# Mutating an antibody Fv against a putative adenylate kinase

The starting design is an antibody Fv with no reliably defined position on its target, a putative adenylate kinase from Methanosarcina mazei. All structures and effects on binding are computed estimates, not measurements.

Target: MLIGLTGTPGTGKTSVSKLLEKRRGWKVVYLNDLIKEEHLYSEVDEERDSVIADMELIRERLSGILEEEKGQHAEKAKVNGEEKENITIIESHLAHYITDIVIVLRAYPPELKKRLEKRGYSEEKINENAEAESIDLILAEAFEWCKKVFEVNTTGRTAEETLGDVEKIIDYILAGKENELQEYIPGSLDWIDSVP

Starting design: VH: EVQLVQSGAEVKKPGASVKVSCKASGYTFTDYAIHWVRQAPGQGLEWIGWINAGNGNTKYSQKFKGRATLTADTSTSTAYLELSSLRSEDTAVYYCARGTYYKPFDYWGQGTLVTVSS VL: DIVMTQSPDSLAVSLGERATINCKSSQSVLYSSNNKNYLAWYQQKPGQPPKLLIYWASTRESGVPDRFSGSGSGTDFTLTISSLQAEDVAVYYCQQYYRTPTFGQGTKVEIK

This is the structural model for those sequences.
């Protein structure tokens, strides 16, 4: 089972993913690192010191990772006598382009600005990400083409508190109880006026 | 091979409603959004809204909120636009179009002319 | 809403000559984190639905001839037809999909 953990840069995706991996032992693919390490991009934008991701190369590579995970999971299930579904989490602000089930982390744009400042982002990048968050860019994209979308507000919360929400969402999905997750239904946040 | 086939032309009076259908074939209907766009005679293109055929989520242009209703029937691979409280300025060709995360509107229906006259 | 303004409204170009259509958005449609400009170009011939030519500002749709190219970033975009053919007579629209989709008013291209 492939689950996307997405959100605007600065919403805590990486911190939560590391905690999930440590606490639950679920496989996490850090997609931005994978793109760079395996050259899953079509060109380099030297002005922005970034790469232009190639989504077709990314899908092909992830298909291979999932086949490898299925083989390892099947061997593990035979040895342990357990019938557990294999979980792979895709961590990226691009994850909702390649997953059917996605958890979208959200942050109040002024707080997001402060988080990005601490990470050393340029003022231009900080303002662009705060604007994207204020217009629900990633959430709106997820709504348009993902089959299941969950929203988690990280504003004023620790990574451990956010982890608790993400763990609950995944555990309910594994139990077939995701329809009971009323508190994570998208669309309750409206921050358009938070950015001038 | 991808096709979006729309229902035929409609003539309506002001205050009535119209329901336009868009039958999809040649792809997995539930994997894509269906957008609705209209074009008044001699005018440009105006976006109405979209429906995610996989989960039923919708978004509407602010202009059409409260008058437009988008639905999808996965058993027939058909999307619907219903527009209520019609006015003469709603006279237009109505298009359905398939959208993806990276290609907005890569396939379009043939269009449905809706004429609103008193 | 993001307003899309095209120029010119109409353009007459001799066969084999270069046609240039400009599109301006009222706000940036570039999201620098994914390095994508949320801009598309469409061709519409009389009595037909629009046809996608360009997405992501510069990526040509499959089956679209090499003479069509898109360029620009942020708020300023250009569609170029390097050598106009008879079948290129149409109205051309730019469209942003960064927010609620909006279209330019269209540019009619004719043969001089």
């Amino acid at each position: 089972m492939l689950i996307g953990l997405t959100g605007t840069p600065g919403t805590g995706k990486t911190s939560v993913s590391k905690l999930l991996e440590k606490r639950r032992g679920w496989k996490v693919v850090y997609l931005n690192d994978l793109i760079k390490e395996e050259h899953l991009y079509s060109e380099v934008d030297e002005e922005r010191d970034s790469v232009i991701a190639d989504m077709e190369l990314i899908r092909e590579r992830l298909s291979g990772i999932l086949e490898e995970e299925k083989g390892q999971h099947a061997e593990k299930a035979k040895v342990n006598g357990e019938e557990k579904e294999n979980i792979t989490i895709i961590e990226s602000h691009l994850a909702h382009y390649i997953t059917d089930i996605v958890i979208v982390l959200r942050a109040y744009p002024p707080e997001l600005k402060k988080r990005l400042e601490k990470r050393g982002y340029s003022e231009e990048k900080i303002n662009e990400n705060a604007e994207a968050e204020s217009i629900d860019l990633i959430l709106a994209e997820a709504f348009e083409w993902c089959k299941k979308v969950f929203e988690v507000n990280t504003t004023g919360r620790t990574a451990e508190e956010t982890l608790g929400d993400v763990e609950k969402i995944i555990d309910y999905i594994l139990a077939g109880k995701e329809n009971e997750l009323q508190e994570y239904i998208p669309g309750s946040l409206d921050w358009i006026d938070s950015v001038p | 091979e991808v096709q979006l086939v729309q229902s035929g032309a409609e003539v309506k009076k002001p205050g009535a409603s119209v329901k336009v259908s868009c039958k999809a074939s040649g792809y997995t209907f539930t994997d894509y959004a269906i957008h609705w766009v209209r074009q008044a005679p001699g005018q440009g293109l105006e976006w109405i809204g979209w429906i995610n055929a996989g989960n039923g989520n919708t978004k509407y242009s602010q202009k059409f909120k409260g008058r437009a209703t988008l639905t999808a029937d996965t058993s027939t691979s058909t999307a619907y636009l219903e527009l209520s409280s019609l006015r003469s300025e709603d006279t237009a060709v109505y298009y359905c179009a398939r959208g993806t995360y990276y290609k907005p509107f890569d396939y379009w229906g043939q269009g449905t002319l809706v004429t609103v006259s008193s | 809403d993001i307003v899309m303004t095209q120029s010119p409204d109409s353009l007459a170009v001799s066969l084999g000559e270069r046609a240039t259509i400009n599109c301006k958005s009222s706000q940036s449609v570039l999201y620098s984190s994914n390095n994508k400009n949320y801009l598309a170009w469409y061709q519409q011939k009389p009595g037909q639905p629009p046809k996608l030519l360009i997405y992501w500002a510069s990526t040509r749709e499959s089956g679209v001839p090499d003479r069509f190219s898109g360029s620009g970033s942020g708020t300023d975009f250009t569609l170029t037809i390097s050598s106009l053919q008879a079948e290129d007579v149409a109205v051309y629209y730019c469209q942003q999909y960064y927010r609620t989709p909006t279209f330019g008013q269209g540019t009619k291209v004719e043969i001089k």

Numbering is sequential along each chain. Binder residues are marked VH or VL, and unmarked residues belong to the target. Each variant is compared with the parent sequence, the best design up to that point.

## VL S33R/R99S

On this prediction, VL S33R/R99S would probably weaken binding. The mutations add an arginine to CDR-L1 and remove one from CDR-L3, but neither design docks convincingly, so contacts cannot explain the result.

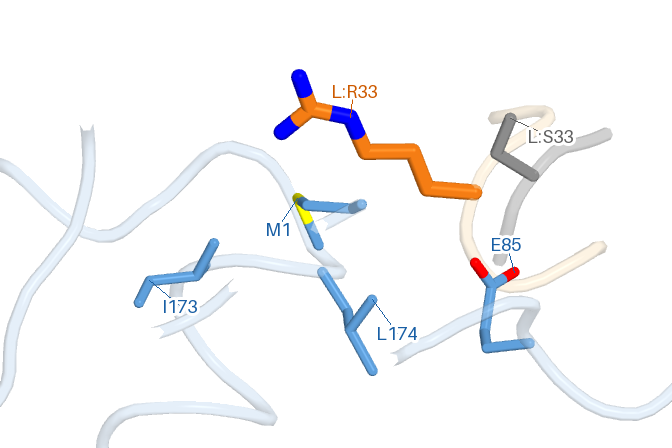
VL S33R near target M1, E85, I173 and L174, with the old binder overlaid on the new pose (old side chain gray, new orange, target blue). In every panel, a dashed line is a polar contact in that particular model; the text goes by what most predictions agree on, which may be fewer bonds.

## VH T30Q/N52V/N57V and VL N35L

This variant probably impairs modelled binding. Three asparagines in CDR-H2 and CDR-L1 become hydrophobic and a CDR-H1 threonine becomes glutamine, yet placement remains uncertain. The starting design is retained.

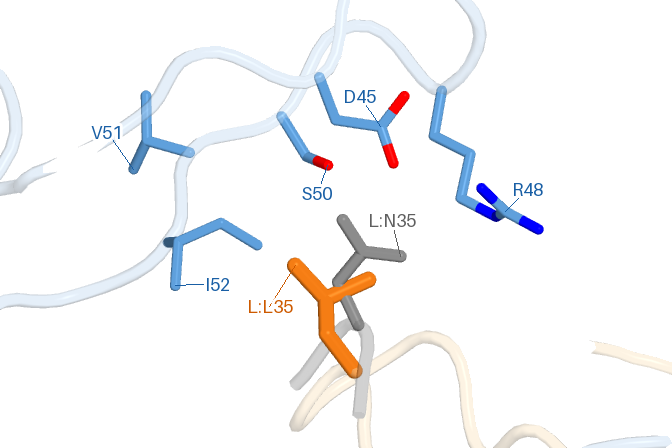
VL N35L with target D45, R48, S50, V51 and I52.

## VH D31S and VL N34R/K36S/R99S

The predicted interface after these mutations is more stable, and the Fv now has a defined pose. In CDR-L1, VL R34 lies against H93, L94 and Y97, hydrogen-bonds to Y97 and the H93 backbone, and forms a salt bridge with E141. Its long stem and charged tip plausibly suit this acid-edged hydrophobic patch.

VH S31 grazes W145 and K147, VL S99 grazes I135, and VL S36 makes no lasting contact. No mutation is isolated, and all four enter the parent sequence.

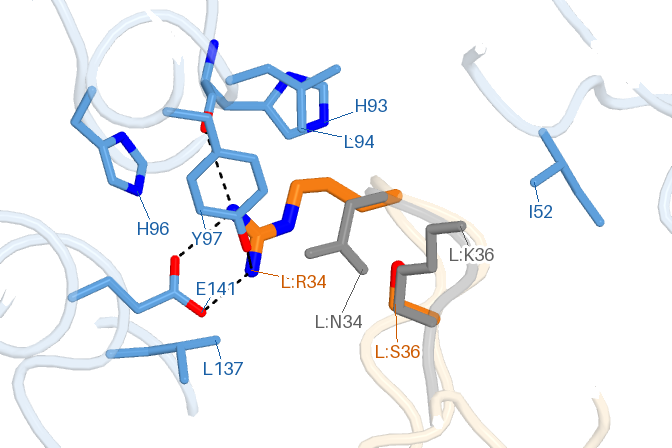
VL N34R/K36S with target I52, H93, L94, Y97 and E141.

## VL R34Y/N35D/S36K

Introducing VL R34Y/N35D/S36K is expected to lower binding sharply. The defined pose is lost. In the parent sequence, VL N35 hydrogen-bonds to D45 and S50, so an aspartate there may be repelled by D45, although the three effects cannot be separated.

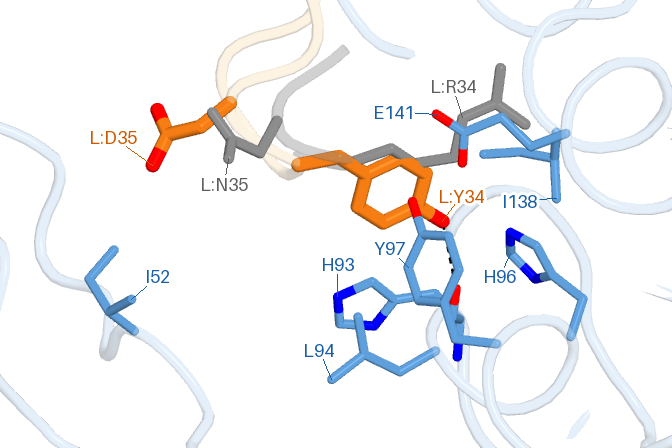
VL R34Y/N35D near target I52, H93, Y97 and E141, with the old binder overlaid on the new pose.

## VL R34L

The VL R34L variant is predicted to bind worse. Leucine still meets H93, L94 and Y97 but loses the hydrogen bonds and salt bridge, suggesting that nonpolar contact alone is insufficient here. CDR-H3 also exchanges packing against W145 for contacts with I98 and M55.

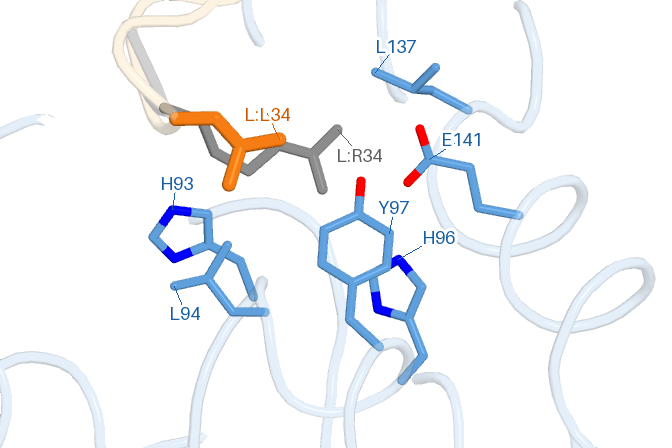
VL R34L with target H93, L94, Y97 and E141.

## VL R34H/S36K

With VL R34H/S36K in place, modelled binding is about as strong as for the parent sequence, which is kept. Histidine preserves arginine's packing and its hydrogen bonds to H93 and Y97 without the salt bridge, while VL K36 only brushes I52. Hydrogen bonding may therefore matter more than charge at VL 34.

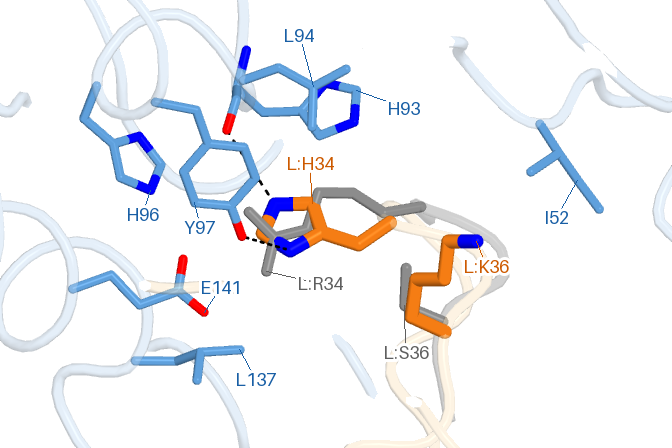
VL R34H/S36K with target I52, H93, L94, Y97 and E141.

## VH Y101R and VL R34H

On this prediction, the pair would make binding far weaker. The CDR-H3 tyrosine that rests against Y97 and W145 and hydrogen-bonds to R59 is removed, and no dependable pose remains. Because VL R34H is tolerated alongside VL S36K, suspicion falls on VH Y101R in this particular background.

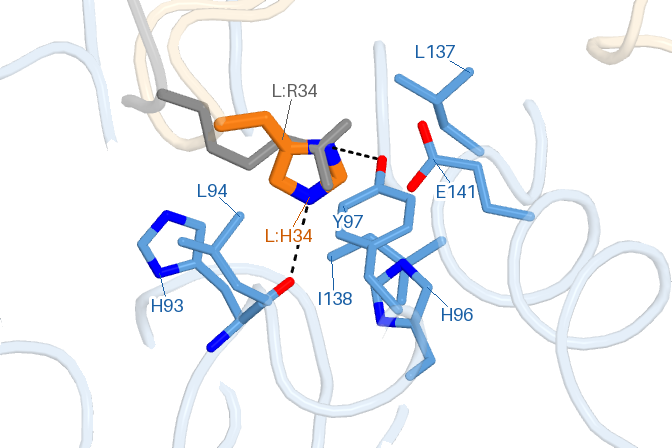
VL R34H with target H93, L94, Y97 and E141.

## VH T100G/Y101R and VL P101R

This combination improves predicted binding and becomes the parent sequence. VH R101 keeps tyrosine's contacts with Y97 and W145, forms a salt bridge with D100, and hydrogen-bonds to the backbone of H96, T99 and W145. VH G100 replaces threonine's packing against W145 with a backbone hydrogen bond. In CDR-L3, VL R101 pairs with E144, where proline has no persistent contact.

Both arginines thus find acidic partners. The neighboring glycine may give VH R101 the freedom to fit, though no variant tests this alone.

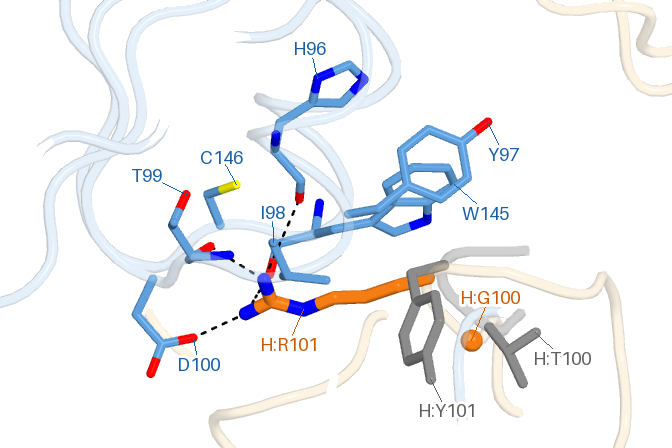
VH T100G/Y101R with target H96, Y97, T99, D100 and W145.

## VH G54Q and VL R34Y

The computed interface after VH G54Q and VL R34Y is more stable, and both are carried forward. VL Y34 gives up arginine's bonds to E141 and Y97, keeps H93 and L94, and reaches N32, I35 and V51, hydrogen-bonding to the N32 backbone. In CDR-H2, VH Q54 adds a contact with K147 that glycine lacks.

A ring with a hydroxyl plausibly suits the broader, largely nonpolar patch, but either mutation could supply the gain. Tyrosine alone seems unlikely to explain the earlier loss with VL R34Y/N35D/S36K.

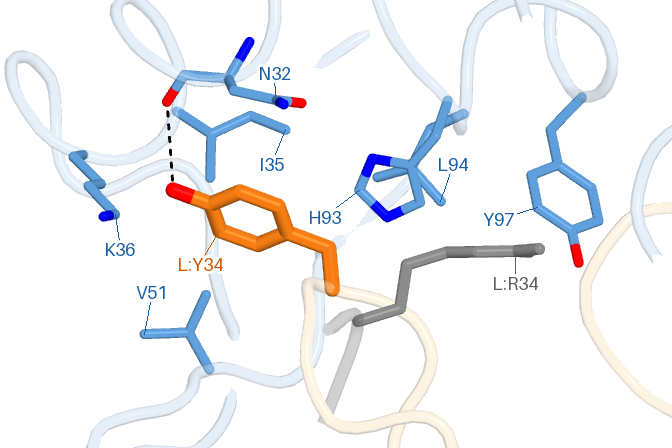
VL R34Y with target N32, I35, V51, H93 and L94.

## VH Q54G/G99H and VL Y34H

Introducing these mutations is expected to leave binding about the same, and they are not adopted. VL H34 trades tyrosine's reach toward N32, I35 and V51 for contact with I138 and hydrogen bonds to H93, Y97 and E141, possibly an even exchange. VH G54 loosens the K147 contact, and VH H99, like glycine, only skims E144 and W145.

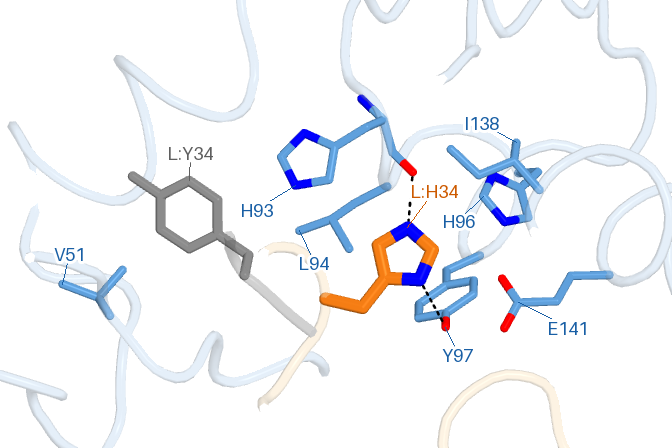
VL Y34H with target V51, H93, Y97, I138 and E141.

## VH S31D/N57Y and VL Y34H

This variant is predicted to bind about as well as the parent sequence, which stays. VL H34 again hydrogen-bonds to H93, Y97 and E141, and VH Y57 meets F143 as asparagine does. VH D31 replaces a non-contacting serine and brings negative charge near D100, with no evident net cost in this combination.

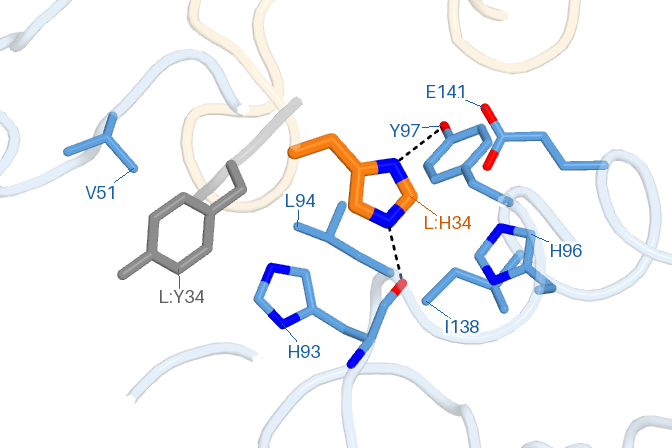
VL Y34H with target H93, L94, Y97, I138 and E141.

## VH A33S/Q54G/N57Y

With VH A33S/Q54G/N57Y in place, modelled binding is essentially unchanged, and the parent sequence is retained. In CDR-H1, VH S33 adds a hydrogen bond to alanine's contact with E144. VH G54 largely releases K147, while VH Y57 remains against F143. Small gains and losses may cancel.

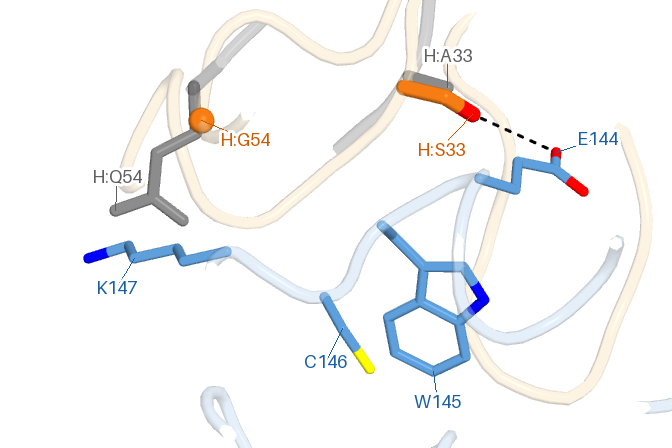
VH A33S/Q54G with target E144, W145, C146 and K147.

## VH N57W

On this prediction, VH N57W would make little difference to binding, and it is not kept. The large indole extends from F143 to V149 and P186, but nearby VH N52 loses its contacts with E144, which may offset the added surface.

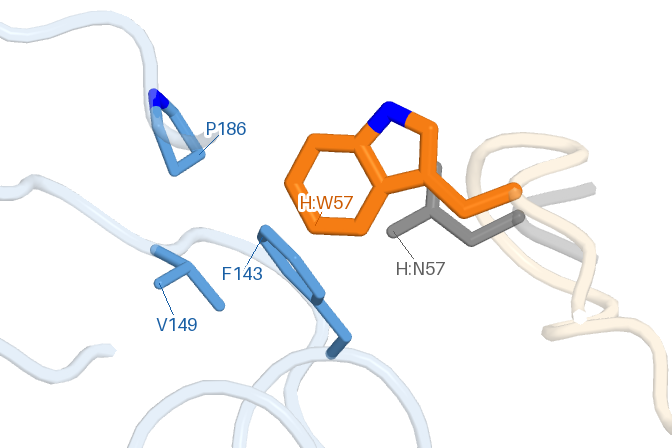
VH N57W with target F143, V149 and P186.

## VH K59R

VH K59R does not appreciably move predicted binding and is not adopted. The CDR-H2 lysine has no consistent partner and arginine only grazes I135 and A140, suggesting a peripheral position.

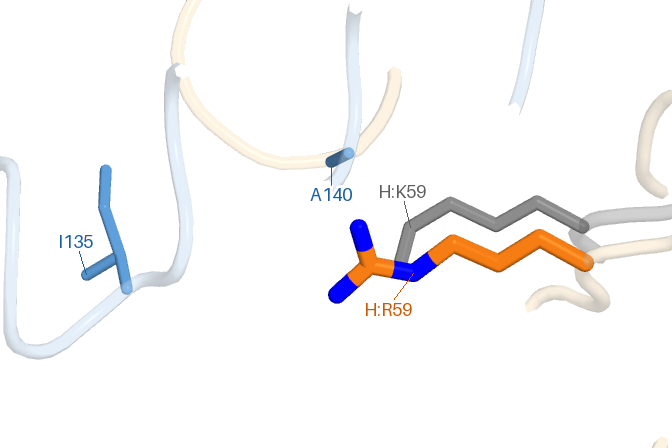
VH K59R with target I135 and A140.

## The final design and the target's preferences

The best design carries VH D31S/G54Q/T100G/Y101R and VL N34Y/K36S/R99S/P101R. It is predicted to bind far better than the starting design, with moderate confidence in its interface.

Final design: VH: EVQLVQSGAEVKKPGASVKVSCKASGYTFTSYAIHWVRQAPGQGLEWIGWINAQNGNTKYSQKFKGRATLTADTSTSTAYLELSSLRSEDTAVYYCARGGRYKPFDYWGQGTLVTVSS VL: DIVMTQSPDSLAVSLGERATINCKSSQSVLYSSYNSNYLAWYQQKPGQPPKLLIYWASTRESGVPDRFSGSGSGTDFTLTISSLQAEDVAVYYCQQYYSTRTFGQGTKVEIK

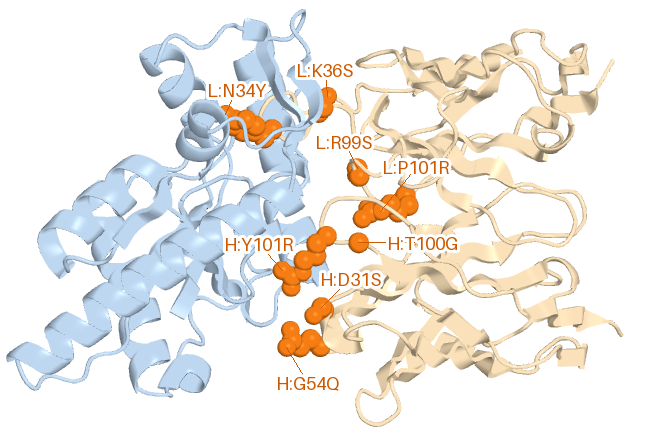
The final complex, with the target pale blue, the binder pale orange and side chains that differ from the start as orange spheres.

The predictions favor a side chain at VL 34 that both packs and hydrogen-bonds beside H93 and L94: tyrosine, with histidine a plausible alternative. They also favor arginines at VH 101 and VL 101, facing D100 and E144, together with glycine at VH 100.

Aromatic residues cover the surrounding nonpolar surface: VH W50 at F143, VH Y102 at M55 and Y97, and VL Y31, VL Y38 and VL Y98 around L137. VH H35 hydrogen-bonds to E144, while VH N52 and VH N55 engage the backbone between F143 and K147.

Enlarging VH 57 or placing arginine at VH 59 brings no predicted gain. The predictions disfavor leucine at VL 34 and, less certainly, aspartate at VL 35 and VH Y101R without its accompanying mutations.